# A nanobody against bacterial D-aminoacyl-tRNA deacylase

The binder covers a surface of bacterial D-aminoacyl-tRNA deacylase made largely of loops, where charged side chains mix with nonpolar ones beside a helix. The binding effects described here come from predicted structures, and neither the structures nor the effects have been measured.

Target: MRTLVQRVTQAAVTVDSRTVGSIERGLLVFVGVGREDTVDEAEWLAKRVAGLRVFETPDGKMNLSVNEVGGSVLAVPQFTLYGECRKGMRPDFINAAPPDAARPVFDAFVDALRREKATVATGAFREHMHVTLVNDGPVTLWIERAHAASGAQAPVGVQ

Starting nanobody: QVQLVESGGGLVQAGGSLRLSCAASGSISSIRLQGWYRQAPGKERELVAAIDFGSGYTYYADSVKGRFTISRDNAKNTVYLQMNSLKPEDTAVYYCAARDGVTKRTYWGQGTQVTVSS

This is the structural model for those sequences.
Amino acid sequence: MRTLVQRVTQAAVTVDSRTVGSIERGLLVFVGVGREDTVDEAEWLAKRVAGLRVFETPDGKMNLSVNEVGGSVLAVPQFTLYGECRKGMRPDFINAAPPDAARPVFDAFVDALRREKATVATGAFREHMHVTLVNDGPVTLWIERAHAASGAQAPVGVQ
Amino acid sequence: QVQLVESGGGLVQAGGSLRLSCAASGSISSIRLQGWYRQAPGKERELVAAIDFGSGYTYYADSVKGRFTISRDNAKNTVYLQMNSLKPEDTAVYYCAARDGVTKRTYWGQGTQVTVSS
């Protein structure tokens, strides 16, 4: 599961000129779901995003989370984060989960953010979205969690 | 360039209240974030509360939530810290800090002593 996180002063998603989600100060999070991703990856990433300390204190340190500054999260489904761009000029997206598999995992990510007490707005799944934002910094972070193979054990002495 | 002057510190009994003021002067047009820090003897300086001028958002340390309120008077260029239900653990020197959003410089006041007696 892959996230691209931007610190914003504002962000919004429109579909057919209707606002479907908007925030002021907070985090814009593009969310890509991989073919093997589960609720576990969604929950892990939600905790990381909610706790991510990228907001400044008056001493100039990035020391506050989105919740600590009363910001909001705008979560936008974005399968193109799984774009393979090294093999030709046309990206392929074979490693992205299909929409029906991706939706429950995206919803679990949003639900997990809300359990972390974040205020969450969302984009629209399977829609042509226009995303507007002001990146504040700029601050842009890539955070990912790969699904661990079921039943795998670490070799003896490996940490 | 930027001068910060704290006032309103003093001695108060536990359960009492104080209001700190931080008046800003000089080249303040780019100041977007102000807050209060405190330092007790032998402890590290800690952030107590902050206010963002653009959004109006406020931050509070967990130890002061529900007891302290940060506010701003734009006309006076003054940030306040209303401290209610004071505890002996709140005893510290309180410093005002202001962050310039353009130059990325932080300015500090001289500090004001707050002493909370049992």

Residues are numbered sequentially along each chain, without an antibody numbering scheme. The target loop from Glu56 to Gly60 meets the binder's framework and its CDR1 and CDR3 loops. CDR2 reaches from Pro58 in that loop to the target's Arg25, Leu64 and helical Asn67 to Val69. Each trial mutates the current lead, initially the starting nanobody, and is compared with it.

## CDR1 and CDR2 at the target's loops and helix

Trial 1 combines L33I, D52L and Y59R. Binder Leu33 rests on target Thr57 and Pro58, Asp52 forms a salt bridge with target Arg25, and Tyr59 lies against target Leu64 and Glu68. Computed binding goes down. Ile33 keeps the same partners, while Leu52 trades the salt bridge for contact with Val69. Arg59 pairs with Glu68 and hydrogen-bonds to the target's Asn63 backbone, but approaches the like charge of target Arg53. The loss cannot be assigned to any one mutation.

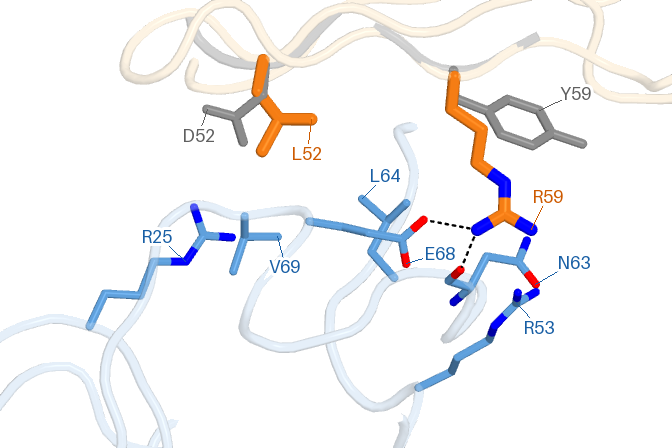
Y59R and D52L near target Arg25, Arg53, Leu64, Glu68 and Val69, with old side chains gray, new ones orange and target residues blue. The close-ups each come from a single predicted structure, whose polar contacts are dashed; some don't hold up in repeat predictions, and the text doesn't count them.

Trial 2, D52N, removes the charge that pairs binder Asp52 with target Arg25. The mutation is predicted to be neutral. Asn52 has no lasting contact with the target, suggesting that the salt bridge contributes little, perhaps because water competes for both charges.

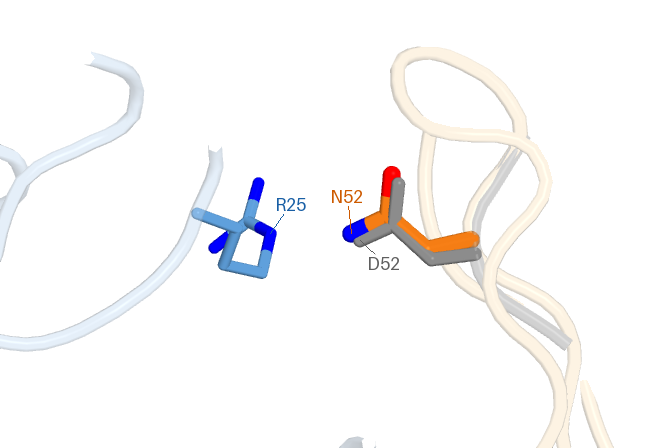
D52N beside target Arg25.

Trial 3, D52E, lengthens that same acidic partner of Arg25. Predicted affinity is about the same. Glu52 keeps the salt bridge and also leans on the arginine, but the extra reach brings no evident benefit. Neither substitution is retained.

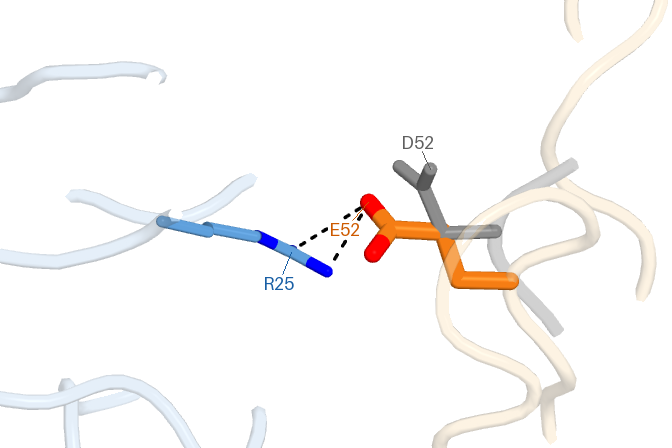
D52E beside target Arg25.

## Around target Pro58 and Glu68

Trial 4 makes A97Q at the base of CDR3, where the alanine only grazes target Pro58. This is predicted to weaken binding severely. The complex cannot be modelled with confidence, so the new contacts are unknown. A long polar side chain may simply lack room here.

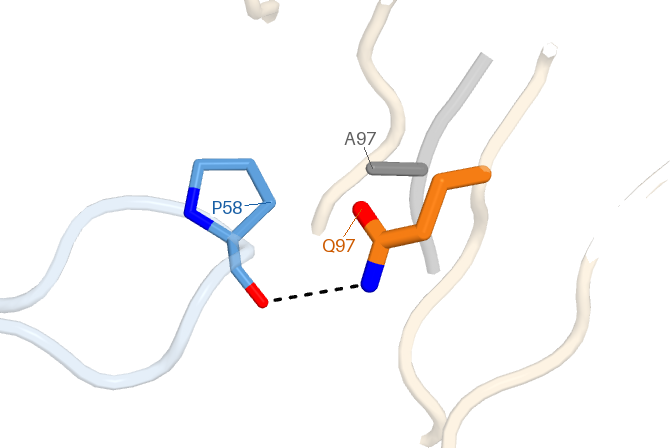
A97Q near target Pro58.

Trial 5, Y59K, replaces the binder ring that lies against target Leu64 and Glu68. Predicted affinity is lower. Lys59 still touches Leu64 and forms a salt bridge with Glu68, and binder Lys104 gains another with target Asp136. These ion pairs apparently cannot make up for the tyrosine's broad, rigid surface.

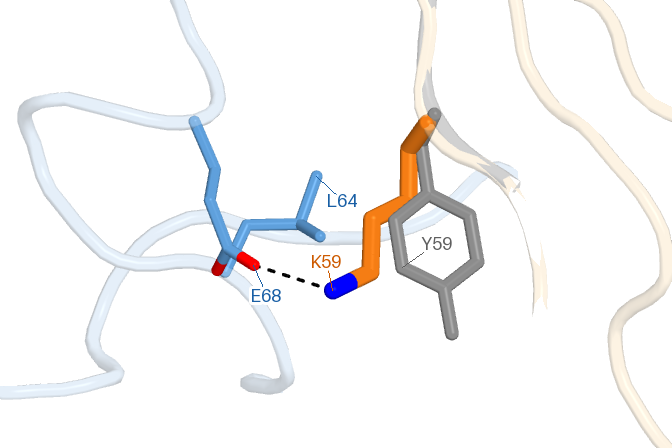
Y59K near target Leu64 and Glu68, with the old binder superimposed on the new pose.

In trial 6, T106S removes a methyl group from a CDR3 residue that hydrogen-bonds to the backbone of target Pro58 and touches target Asp59. Computed binding goes up, and this design becomes the current lead. Ser106 makes the same contacts, so they do not explain the gain. The smaller side chain may settle more easily against the loop.

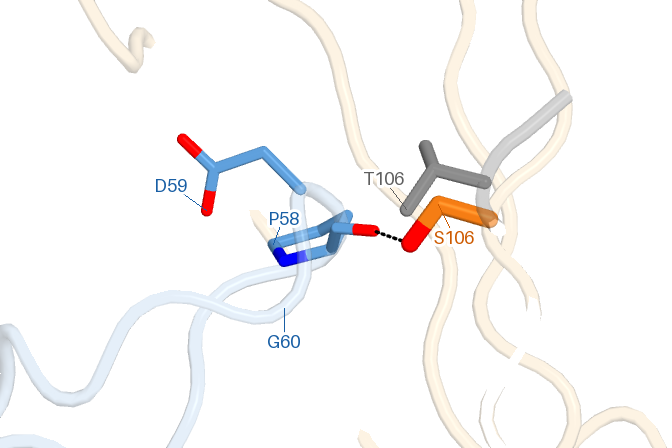
T106S beside target Pro58, Asp59 and Gly60.

Trial 7 makes Y59R alone, again replacing the ring against target Leu64 and Glu68. It is predicted to be strongly deleterious. Arg59 touches both and forms a salt bridge with Glu68, but lies close to target Arg53. Binder Tyr57 also loses its hydrogen bonds to the helix backbone. Repulsion may add to the cost of losing the ring, which would explain why arginine takes a heavier predicted toll than lysine.

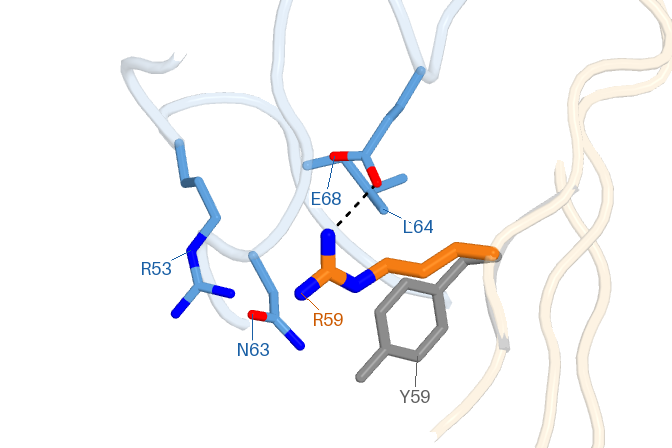
Y59R among target Arg53, Asn63, Leu64 and Glu68, with the old binder superimposed on the new pose.

## Target Arg25 and the Pro58 loop

Trial 8 introduces R32K in CDR1 with G54R and S55D in CDR2. None of the original residues makes a persistent target contact. The combination is predicted to improve binding and becomes the current lead. Asp55 forms a salt bridge with target Arg25, although Arg54 brings a like charge nearby, and Lys32 makes no lasting contact. Binder Ser106 adds hydrogen bonds to the backbone of target Asp59 and Gly60. The new ion pair is a plausible contributor, but no mutation is tested alone.

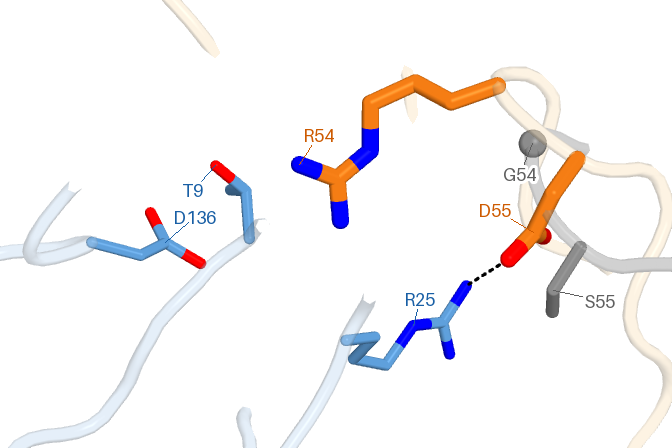
G54R and S55D near target Thr9, Arg25 and Asp136.

Trial 9, S106A, removes the hydroxyl from a binder residue that now hydrogen-bonds to the target backbone from Pro58 to Gly60. The change is predicted to impair binding. Ala106 still touches Asp59, but those bonds are gone. Small size is apparently not enough, and the hydroxyl seems to matter.

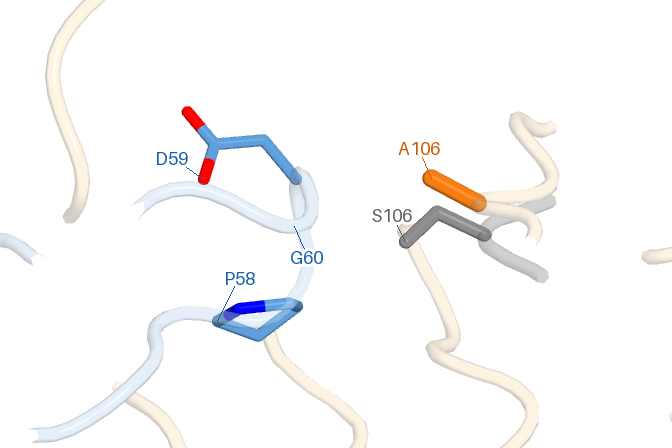
S106A beside target Pro58, Asp59 and Gly60.

Trial 10 repeats D52N in the current lead, where binder Asp52 both leans on target Arg25 and pairs with its charge. Computed binding is essentially unchanged, so the lead stays. Asn52 keeps the touch without the salt bridge. Once again, the charge at this position looks dispensable.

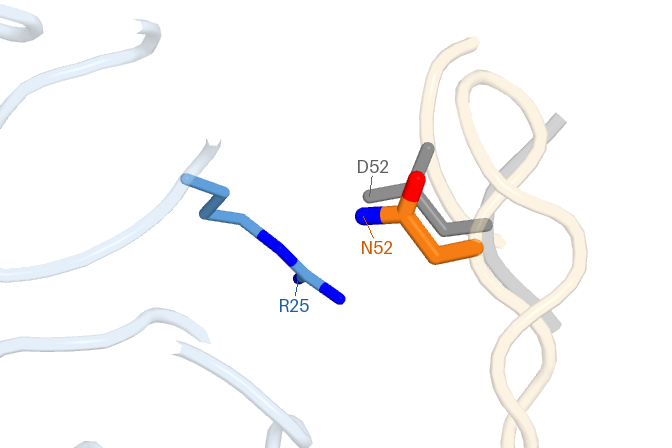
D52N next to target Arg25.

## The helix edge and its neighbours

Trial 11 combines Q34T, Y57G and K104R. Binder Gln34 brushes target Pro58, and Lys104 has no stable partner. Tyr57 lies against target Arg25, Val69 and Gly70, and hydrogen-bonds to the backbone of Glu68 and Gly70. The set is predicted to be neutral and is not kept. Thr34 and Arg104 remain peripheral, while Gly57 only skims Arg25. Either the tyrosine adds little or the other mutations compensate.

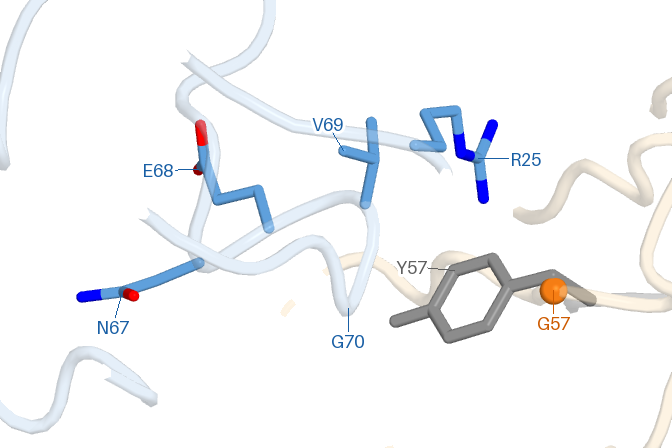
Y57G near target Arg25 and Asn67 to Gly70.

Trial 12 makes Y57L, Y59L and S106H. These replace the binder's tyrosine beside target Val69 and Gly70, its tyrosine against Leu64 and Glu68, and its serine bonded to the Pro58 loop. Predicted affinity is far lower. Leu57 retains only Val69, Leu59 retains only Leu64, and His106 keeps its hold on Asp59 but loses the bonds to Pro58 and Gly60. Earlier trials cast suspicion on positions 59 and 106, though this one cannot separate the effects.

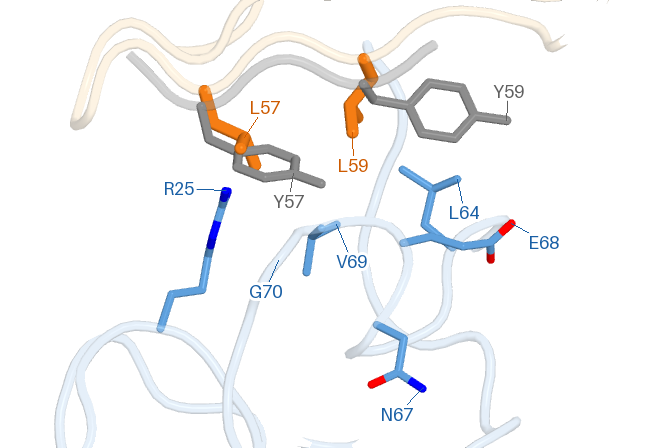
Y57L and Y59L near target Arg25, Leu64 and Asn67 to Gly70.

Trial 13, Q34M, changes the CDR1 residue that brushes target Pro58. Computed binding holds roughly steady, and the lead is unchanged. Met34 is just as marginal a contact, so its greater hydrophobicity probably goes unused.

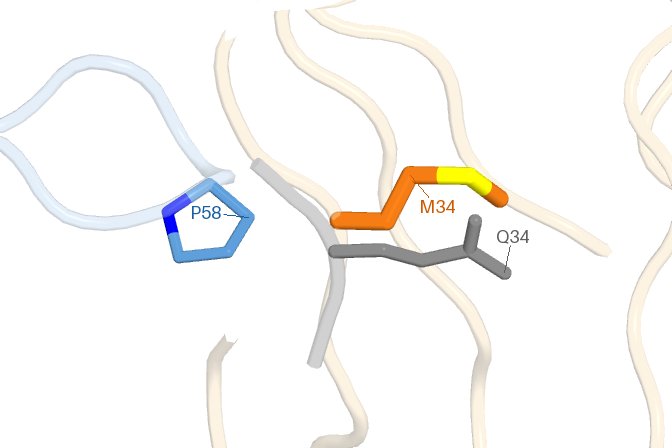
Q34M near target Pro58.

Trial 14 isolates Y57G, removing the binder side chain that spans target Arg25 and Glu68 to Gly70. The mutation is predicted to be neutral and is not adopted. Gly57 again only skims Arg25, so the result of trial 11 needs no compensating mutations to explain it. A residue can make extensive contacts while adding little to predicted affinity.

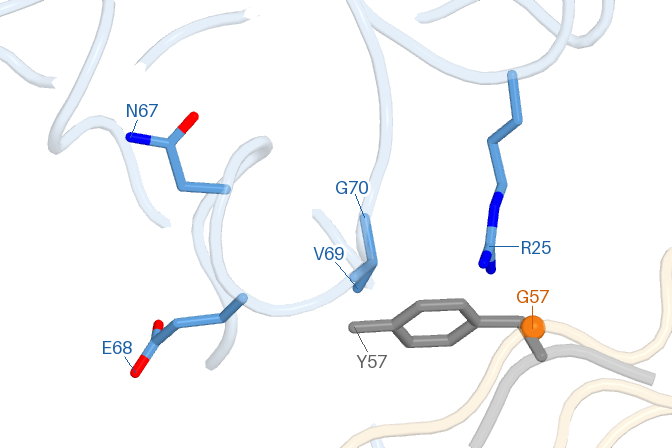
Y57G beside target Arg25, Glu68, Val69 and Gly70.

In trial 15, D52W puts a large aromatic ring in place of the binder aspartate paired with target Arg25. It is predicted to strengthen binding and becomes the current lead. Trp52 lies against Arg25, Leu64 and Val69, probably covering nonpolar surface that aspartate, asparagine and glutamate leave open. Binder Arg54 and Lys104 also gain salt bridges with target Glu24 and Asp136, respectively, while Tyr57 loses its backbone hydrogen bonds.

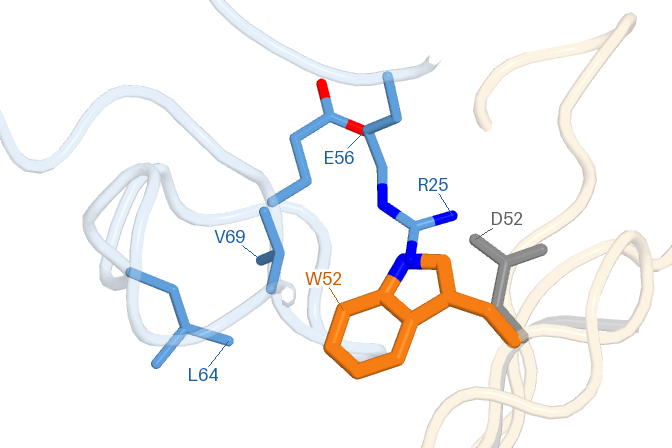
D52W among target Arg25, Glu56, Leu64 and Val69.

## The whole interface

The best design overall comes from trial 15 and carries R32K, D52W, G54R, S55D and T106S. Its interface is modelled with confidence, and its predicted affinity is far higher than that of the starting nanobody.

Final nanobody: QVQLVESGGGLVQAGGSLRLSCAASGSISSIKLQGWYRQAPGKERELVAAIWFRDGYTYYADSVKGRFTISRDNAKNTVYLQMNSLKPEDTAVYYCAARDGVTKRSYWGQGTQVTVSS

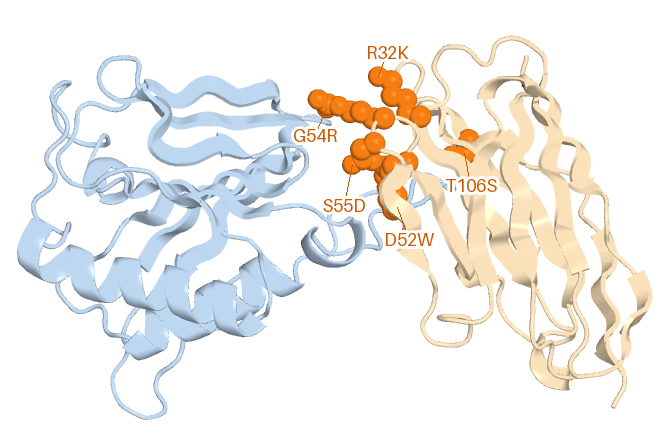
The final complex, with the target pale blue, the binder pale orange and side chains that differ from the start as orange spheres.

The predictions favor a binder that cradles the target's Glu56 to Gly60 loop. Binder Leu33, Tyr37, Leu47 and Ala50 surround Pro58, Tyr37 and Trp108 meet Asp59, and Arg99 pairs with Glu56, although no trial isolates their contributions. Beside this loop, binder position 106 does best with a small hydroxyl side chain, serine, that can bond to the backbone.

On the neighbouring patch, the predictions favor aromatic rings: tryptophan at binder position 52 against target Arg25, Leu64 and Val69, and tyrosine at 59 against Leu64 and Glu68. Binder Arg54 and Asp55 complement target Glu24 and Arg25, though their benefit is seen only together with R32K. Positions 34 and 57 tolerate the substitutions tried alone. The changes to avoid, by these predictions, are a positive side chain at 59, loss of the hydroxyl at 106, and glutamine in place of the small alanine at 97.